# Reading an Antibody Interface, One Mutation at a Time

## The starting design and how it sits

The target is the ASCH domain-containing protein from Trebonia sp., and the binder is an antibody Fv, made of a heavy chain (VH) and a light chain (VL). Every structure and every outcome here is a model's prediction, so experiments could show different binding effects.

Target: MKALTVRQPWASLIMCGAKDVECRTWMTAYRGPLLIHAGLALDQGALTAHAHLVPGDLPRGVLLGTVTMTACVRDHPSPWAEPGGWHWVLADPVPFTVPVEYRGKLGLWDVPGRSITALATRGPGRT

Starting design: VH: EVQLVESGGGLVKPGGSLRLSCAASGFTFSDYSMNWVRQAPGKGLEWVGRINTKASDYPTDYAAPVKGRFTISRDDSKNTLYLQMNSLKSEDTAVYYCTTFIRPPGSGGPKTYWGQGTLVTVSS VL: QSVLTQPPSVSGAPGQRVTISCTGSSSDSAMRQSVYWYQQLPGTAPKLIIYGNKFRPSGVPDRFSASKSGPSASLAITGLQAEDEADYYCQSVDLSEPVELVFGTGTKVTVL

Predicted structure:
């Protein structure tokens, strides 16, 4: 399954469903299931601005769950859409019950299918 | 405080033209896409069109009923959004709102801001 | 072209719960996007009450809640009050070219 590494708190904002657009300087033709990986880096400015939307604990270096990659456009009207880039339109967040420690990579990268099956059996239901 | 104030509405004959303005204050206008939304008397909300920012080279998009007749522009130096309406029809009679989503720092999330609206009446 | 269908009206007595449905005519595409809800009091501009399918902006009472499942979204008002009498619109995004805001047909809530 494809995965995307995202800095905190943006990864948690995606997984709680508040942030429906991820901004990148590059486009993708990929559509379908996408694992959201929380990287090790923390965006301090974003944490200050959006602390009220995120849970108190921000896991890092982990797979958080899945979303659906639905579109990649330049002019999305979402308040999360930054000007001048590509807007990755994300839908249907399904968080894992327990985040899974996993090393991130740059760009759009792959998690092996057997690992996806193990992760999918954990399901939503814990915060 | 964020404010949007529409102006330029009025009575116009079919086939005529009218220009609406939306004066913005209380936020960095140049950072946000701007939309026009209309509401015919006693009817629902209908999206008219959008203009994006300078960072995207000001792309515009229009709803099918108005495409080719309406033109959206903005002047970031004046914090003003415009709607040029040409070849007006009776079905264009509506209150016209300018609107945007804003992400204010330290708030309870995104908010929309709407002007009070300006009435356009297309009647002979 | 996406159409978001809402019931034309719902009613309830003070203190009751009312729900408003919002269903996409093109269930695979339009209703995959985030759903927003607006309240429009008589003679006023719309006000955002729900974003991201379920989140309330600051200042919106917790008696407003929303959910989304597949092609359907729902707004619920519990503890119905006289000031809740208004028109309510769902809104989503149609990602067909051009990217458009799509508003629901609207629902009048009447407090009996």
């Amino acid at each position: 399954m494809k995965a995307l590494t995202v800095r905190q708190p943006w990864a948690s904002l995606i997984m709680c469903g508040a942030k429906d657009v991820e901004c990148r300087t590059w486009m993708t033709a990929y559509r379908g299931p996408l694992l959201i990986h929380a990287g090790l880096a923390l965006d301090q400015g974003a944490l200050t601005a959006h602390a009220h939307l995120v849970p108190g604990d921000l896991p890092r270096g982990v797979l958080l769950g899945t979303v659906t990659m639905t579109a990649c456009v330049r002019d999305h009207p979402s308040p999360w859409a930054e000007p001048g880039g590509w807007h990755w339109v994300l839908a249907d967040p399904v968080p894992f019950t327990v985040p899974v420690e996993y090393r991130g990579k740059l760009g759009l990268w792959d998690v092996p299918g057997r690992s996806i099956t193990a992760l999918a059996t954990r399901g939503p239901g814990r915060t | 405080e964020v404010q949007l104030v529409e102006s330029g509405g009025g009575l116009v004959k079919p086939g005529g033209s009218l220009r609406l303005s939306c004066a913005a204050s209380g936020f960095t206008f140049s950072d946000y896409s701007m939309n026009w939304v209309r509401q015919a008397p006693g009817k629902g909300l209908e999206w008219v069109g959008r203009i994006n920012t300078k960072a995207s080279d000001y792309p515009t998009d229009y709803a099918a009923p108005v495409k080719g007749r309406f033109t959206i522009s903005r002047d970031d130096s004046k914090n003003t959004l415009y709607l040029q309406m040409n070849s007006l029809k009776s079905e264009d009679t509506a209150v016209y709102y300018c609107t945007t989503f804003i992400r204010p720092p330290g708030s309870g999330g995104p908010k929309t801001y709407w002007g009070q609206g300006t009435l356009v009446t297309v009647s002979s | 072209q996406s159409v978001l269908t809402q019931p034309p009206s719902v009613s309830g007595a003070p203190g009751q719960r009312v729900t408003i449905s919002c269903t996409g005519s093109s269930s695979d595409s339009a209703m995959r996007q985030s759903v927003y809800w607006y309240q429009q009091l008589p003679g006023t501009a719309p006000k955002l009450i729900i974003y991201g399918n379920k989140f309330r902006p600051s200042g919106v009472p917790d008696r407003f809640s929303a959910s989304k499942s597949g092609p359907s979204a729902s707004l619920a008002i519990t503890g119905l009050q006289a000031e809740d009498e208004a028109d309510y619109y769902c809104q989503s995004v149609d990602l067909s070219e051009p990217v458009e805001l799509v508003f629901g047909t609207g629902t009048k809530v009447t407090v009996l």

Residues are numbered sequentially along each chain, not by an antibody numbering scheme.

The Fv sits over a proline-rich target loop that runs from D75 to P83. VH R50, in CDR-H2, forms a salt bridge with target D75, while VH T53 and A55 rest against target P83. From CDR-H3, VH F101, R103 and P110 cover target P79, and the last two also reach W80. VL CDR-L3 lines the other side, with V93, V99 and L101 against target P77 and L95 against target A71 and V89. Further out, VL S34 and Y36 in CDR-L1 hydrogen-bond to target D20, and VL F55 in CDR-L2 covers target C16, G17 and A18. One feature looks awkward: VH D61, in the framework, places a negative charge near target D75, which is also negative.

This design is the first lead. Each new design changes one or two residues of the current lead and is compared with it.

## CDR-H2 and CDR-L1: the two edges

The first mutation is VH A55→S, in CDR-H2. Compared with the starting design, it is predicted to preserve affinity for the target, and the lead stays as it is. A55 rests against target P83; S55 makes only light contact with P83 and G84. Serine is small like alanine but more polar, so it probably gains little from a proline surface, and the contact seems too minor to matter.

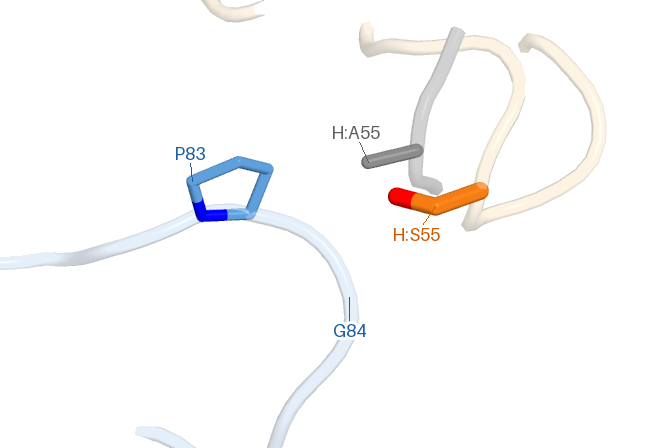
VH A55→S beside target P83 and G84, with the old side chain in gray, the new one in orange and the target in blue. Only one of the repeated predictions is pictured each time, with dashes for its possible hydrogen bonds; some don't hold up in repeat predictions, and the text doesn't count them.

Next comes VL S34→D, in CDR-L1. Probably, this mutation leaves the binder binding the target less tightly, so it is not kept. S34 hydrogen-bonds to target D20 and lies against it. D34 stays close, but now two negative charges face each other, and their repulsion is the likely reason. A new hydrogen bond from VH N52 to target D75 does not make up for it.

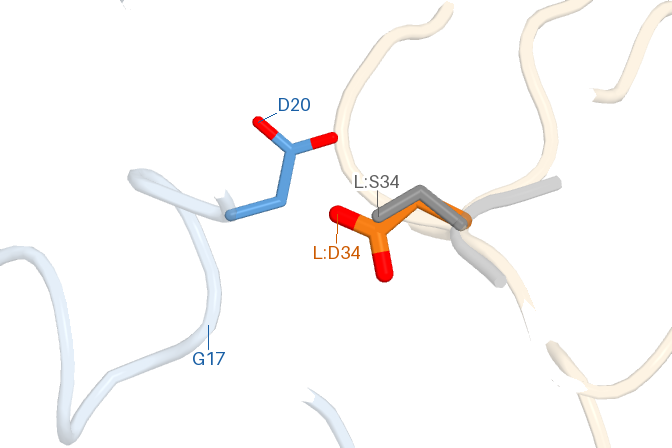
VL S34→D beside target G17 and D20.

## CDR-L2 and CDR-L3: the light-chain surface

VL F55→I trades an aromatic side chain in CDR-L2 for a smaller aliphatic one. With I55 in place, predicted binding stays level, and the lead keeps F55. The phenylalanine covers target C16, G17 and A18, while the isoleucine holds on to A18 alone. VL Y51 also comes to rest on A18, and the backbone of VH G108 hydrogen-bonds to target H52. These gains may offset the lost coverage, since the position remains hydrophobic.

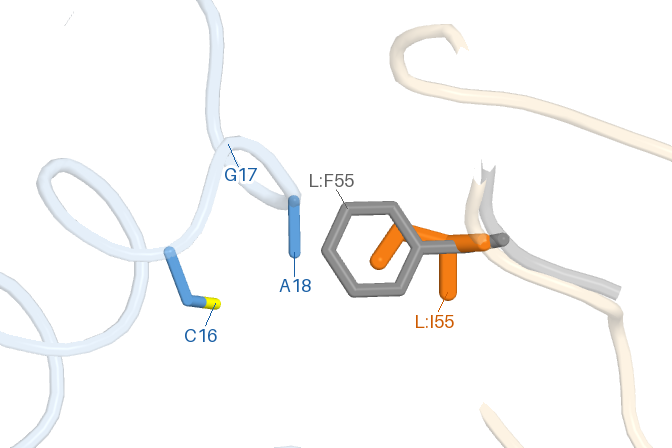
VL F55→I beside target C16, G17 and A18.

VL V93→I adds a little bulk in CDR-L3. Compared with the current lead, it is predicted to preserve affinity for the target, and V93 stays. Both side chains sit against target P77, so the extra carbon appears to add no new partner. VH N52 gains a hydrogen bond to target D75, again without a visible benefit.

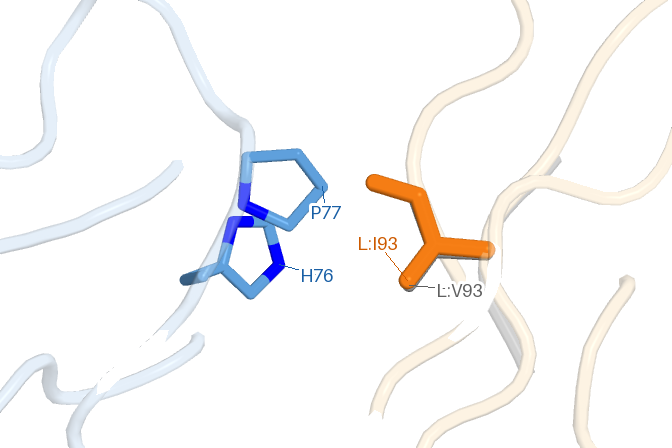
VL V93→I beside target H76 and P77.

## CDR-H3 and CDR-L2 together

Two mutations now arrive in one design: VH I102→Y in CDR-H3 and VL G52→I in CDR-L2. Probably, the pair leaves the binder binding the target more tightly, and this design becomes the current lead. VH I102 has no lasting contact with the target, and Y102 only grazes P79. VL G52 touches G17 lightly, whereas I52 rests firmly against D20. Around them, VH N52 gains a hydrogen bond to D75, and VH F101 moves from P79 to P77. VH R103 loses its hydrogen bond to the backbone of P79, and VL S34 keeps its hydrogen bond to D20 but no longer lies against it. I52 makes the clearer new contact, perhaps because glycine has no side chain to offer, but the two mutations are not separated here.

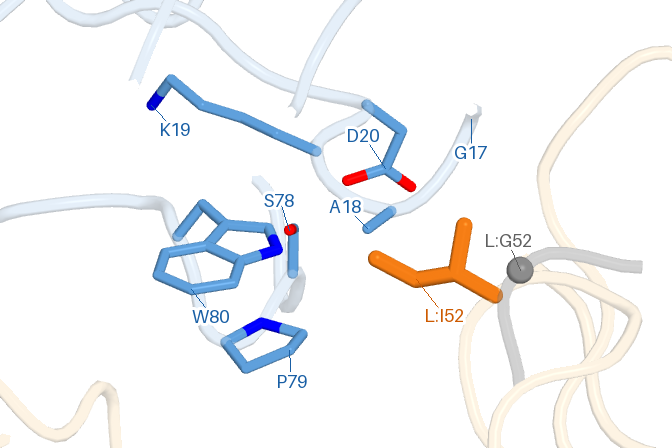
VL G52→I beside target G17, A18, K19, D20, S78, P79 and W80.

## The light-chain floor and the CDR-H3 arginine

VL Y36→E puts an acid in CDR-L1. With E36 in place, predicted binding falls sharply, and the lead is unchanged. In the lead, Y36 lies against target P79. The model finds no placement of the E36 design that it trusts, so its contacts cannot be read. Losing the aromatic ring that covers the proline is a plausible cause.

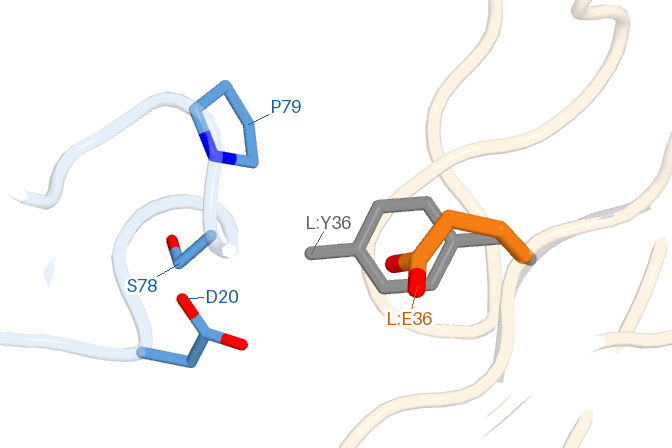
VL Y36→E, laid onto the earlier design's pose, near target D20, S78 and P79.

The next design pairs VH R103→Y in CDR-H3 with VL I52→H in CDR-L2. Compared with the current lead, it is predicted to reduce affinity for the target greatly, and neither mutation is kept. In the lead, R103 lies along target E82 and I52 against target D20. Again there is no reliable pose to inspect. Tyrosine lacks arginine's positive charge, which may matter beside an acid, but the histidine could equally be at fault.

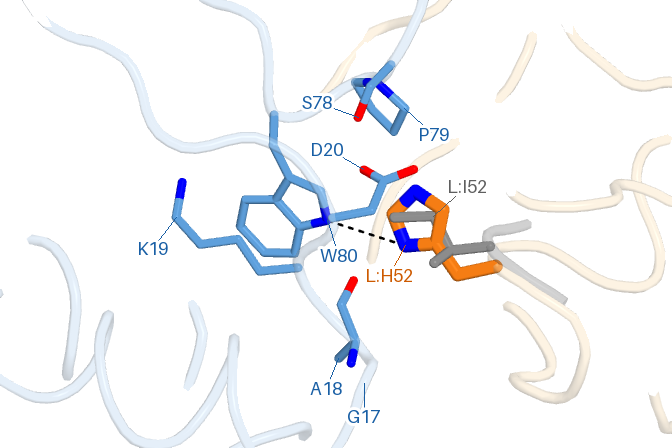
VL I52→H beside target G17, A18, K19, D20, S78, P79 and W80.

VH G106→H places a large side chain in CDR-H3. Probably, it leaves the binder binding the target just as tightly, and G106 remains in the lead. Both residues touch target A49 only in passing, so this spot seems too far out for side-chain size to count.

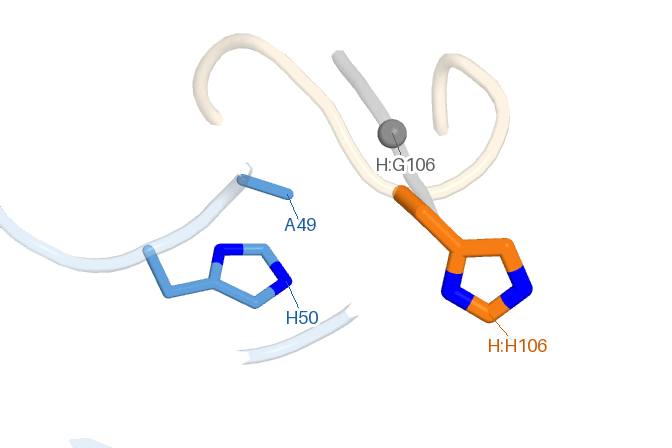
VH G106→H beside target A49 and H50.

VL S34→D now returns, tested against a lead that carries I52. With D34 in place, predicted binding falls steeply, and S34 stays. The serine hydrogen-bonds to target D20; the aspartate crowds the same residue with a matching negative charge. Repulsion fits this result as it fits the earlier one, though the contacts do not show why the loss is larger here.

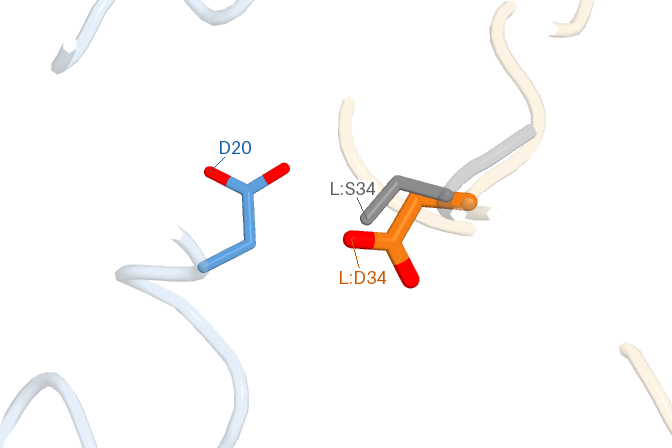
VL S34→D beside target D20, in the design that carries I52.

Two light-chain mutations follow together: Y36→M in CDR-L1 and F55→D in CDR-L2. Compared with the current lead, the pair is predicted to reduce affinity for the target greatly, and both are dropped. Y36 covers target P79, and F55 covers G17 and A18. No trustworthy pose shows what replaces those contacts. Each mutation removes an aromatic ring from the interface, which may be the problem, but their shares cannot be told apart.

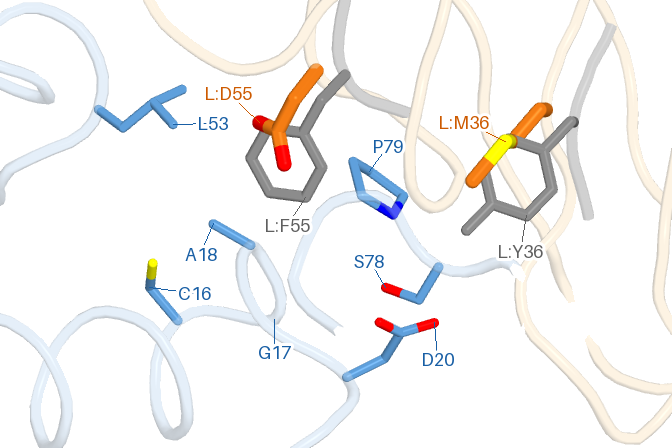
VL Y36→M and F55→D near target C16, G17, A18, D20, L53, S78 and P79.

VL I52→Y tests an aromatic residue in CDR-L2. Probably, this mutation leaves the binder binding the target far less tightly, and I52 is retained. The isoleucine rests on target D20, while the tyrosine design yields no pose worth reading. A flat ring may simply not fit where a compact, branched side chain does, a reading that also suits the earlier histidine design.

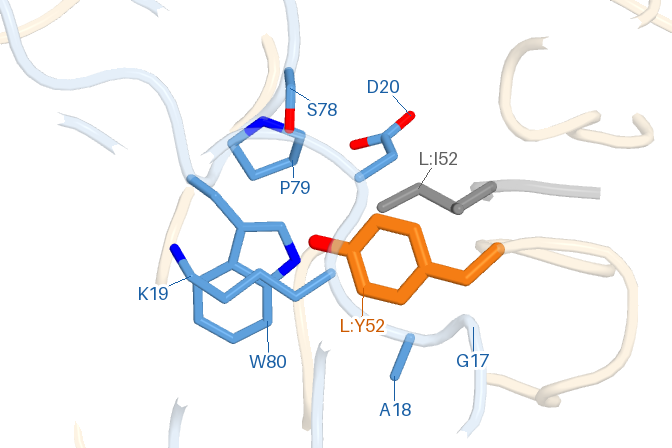
VL I52→Y beside target G17, A18, K19, D20, S78, P79 and W80.

VH G106→S and P110→S change two CDR-H3 positions at once. With both in place, predicted binding stays level, and the lead does not change. S106 grazes target A49 as the glycine does, and S110 still lies against target P79 as the proline does. VH R103 gains a hydrogen bond to the backbone of P79, while VH S56 loses one to the backbone of G84. The main contacts survive, which may be why little changes.

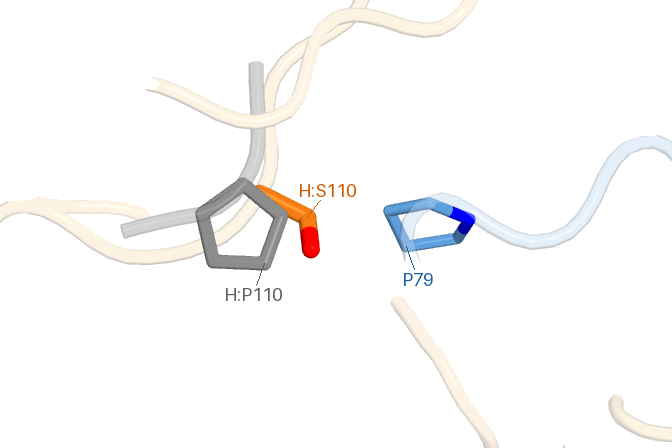
VH P110→S beside target P79.

## The tip of CDR-L3

VL V93→F brings an aromatic ring to CDR-L3. Compared with the current lead, it is predicted to enhance affinity for the target, and F93 is carried forward. V93 meets only target P77; F93 covers both H76 and P77. The larger aromatic surface probably helps, whereas isoleucine at this position found no second partner. Nearby, VH F101 regains P79, VH P110 reaches W80, and VL K54 hydrogen-bonds to the backbone of C16. In exchange, VH N52 loses its hydrogen bond to D75 and VL Y36 its contact with P79.

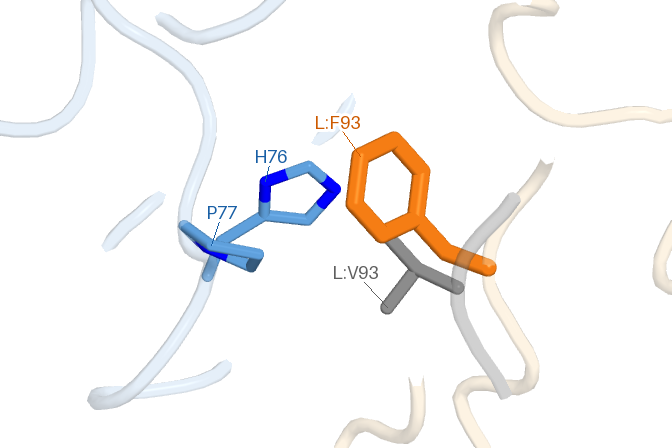
VL V93→F beside target H76 and P77.

VL P98→T lies close by in the same loop. Probably, it leaves the binder binding the target more tightly, and T98 joins the current lead. P98 brushes target D75, but T98 has no lasting contact of its own. The changes are elsewhere: VH N52 recovers its hydrogen bond to D75, VL I52 reaches P79, and VL L95 reaches H76. Against that, VH T53 and A55 leave P83, and VH F101 leaves P79. With gains and losses so mixed, the contacts do not clearly explain the improvement.

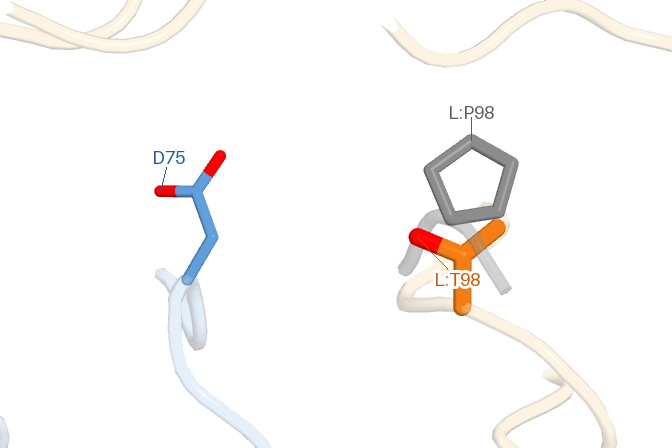
VL P98→T beside target D75.

## Heavy-chain loops around D75 and P79

VH D57→N removes a negative charge from CDR-H2. With N57 in place, predicted binding stays level, and D57 remains. Neither residue holds any lasting contact with the target, so the position is probably too remote for the change to register.

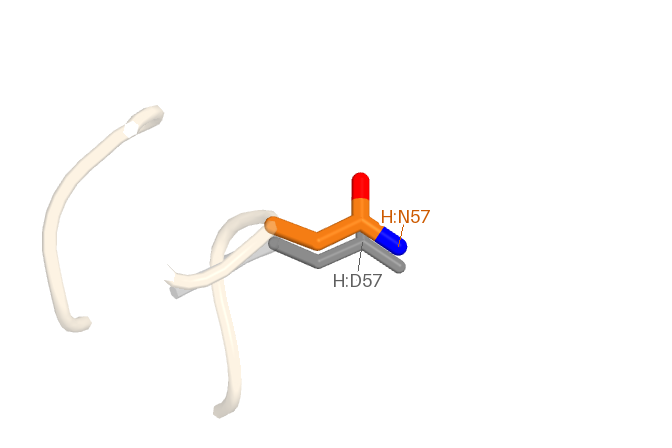
VH D57→N, with no target residue close enough to be drawn.

VH S33→G in CDR-H1 and K111→T in CDR-H3 come as a pair. Compared with the current lead, they are predicted to preserve affinity for the target, so the lead stands. S33 hydrogen-bonds to target D75, and G33, with no side chain, cannot; residue 111 has no lasting contact either way. VH A55 returns to P83, S56 bonds to the backbone of G84, and P59 settles against D75. Meanwhile VL Q33 loses its hydrogen bond to T70, I52 its contact with P79, and K54 its bond to the backbone of C16. These exchanges may roughly cancel.

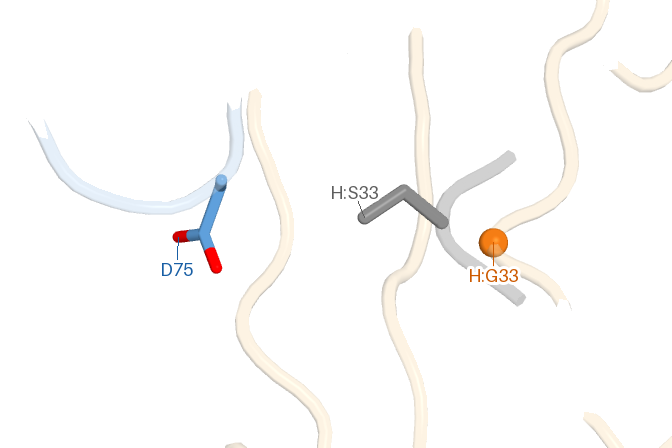
VH S33→G beside target D75.

VH P110→L keeps CDR-H3 hydrophobic. Probably, it leaves the binder binding the target just as tightly, and P110 stays in the lead. Both side chains lie against target P79, so one greasy contact seems to stand in for the other.

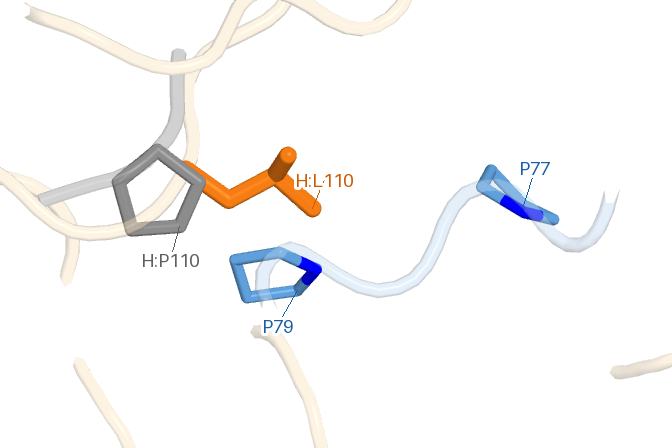
VH P110→L beside target P77 and P79.

## The final design

The overall best is the lead that carries VH I102→Y with VL G52→I, V93→F and P98→T. Its affinity is predicted to be far higher than that of the starting design, and its modelled interface is a confident one.

Final design: VH: EVQLVESGGGLVKPGGSLRLSCAASGFTFSDYSMNWVRQAPGKGLEWVGRINTKASDYPTDYAAPVKGRFTISRDDSKNTLYLQMNSLKSEDTAVYYCTTFYRPPGSGGPKTYWGQGTLVTVSS VL: QSVLTQPPSVSGAPGQRVTISCTGSSSDSAMRQSVYWYQQLPGTAPKLIIYINKFRPSGVPDRFSASKSGPSASLAITGLQAEDEADYYCQSFDLSETVELVFGTGTKVTVL

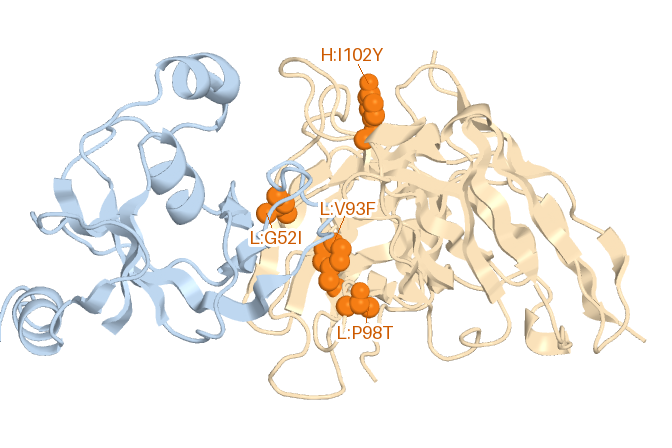
The whole final complex, with the target in pale blue, the binder in pale orange and the side chains that differ from the start as orange spheres.

## What this target wants from a binder

The target offers two kinds of surface: acidic spots at D20, D75 and D92, and a greasy, proline-rich loop around P77 and P79. The predictions favor a binder that answers each in kind.

For the acids, they favor positive or neutral polar side chains. In the final model, VH R50 and VL R32 form salt bridges with D75 and D92, VH S33 and N52 hydrogen-bond to D75, and VL S34 does the same with D20. Avoid a negative charge at VL 34, which costs predicted affinity in both leads where it is tried. VH D61 still sits near D75 and remains untested.

For the greasy surface, VL 93 favors phenylalanine, while valine and isoleucine come out alike. VL 52 favors isoleucine; tyrosine there is strongly disfavored, and histidine may be too, though it was tried only alongside VH R103→Y. The gain from glycine to isoleucine likewise arrived with VH I102→Y. VL 36 favors its tyrosine, clearly over glutamate and less certainly over methionine. VL 55 accepts phenylalanine or isoleucine, and aspartate looks risky, though it was tested only with a second mutation.

Other positions are forgiving. VH 55, 57, 106 and 110 tolerate the changes tried, and VH 33 seems to, although some of these were tested in pairs. VL T98 is favored without a clear contact to explain it, a reminder that a useful mutation need not touch the target itself.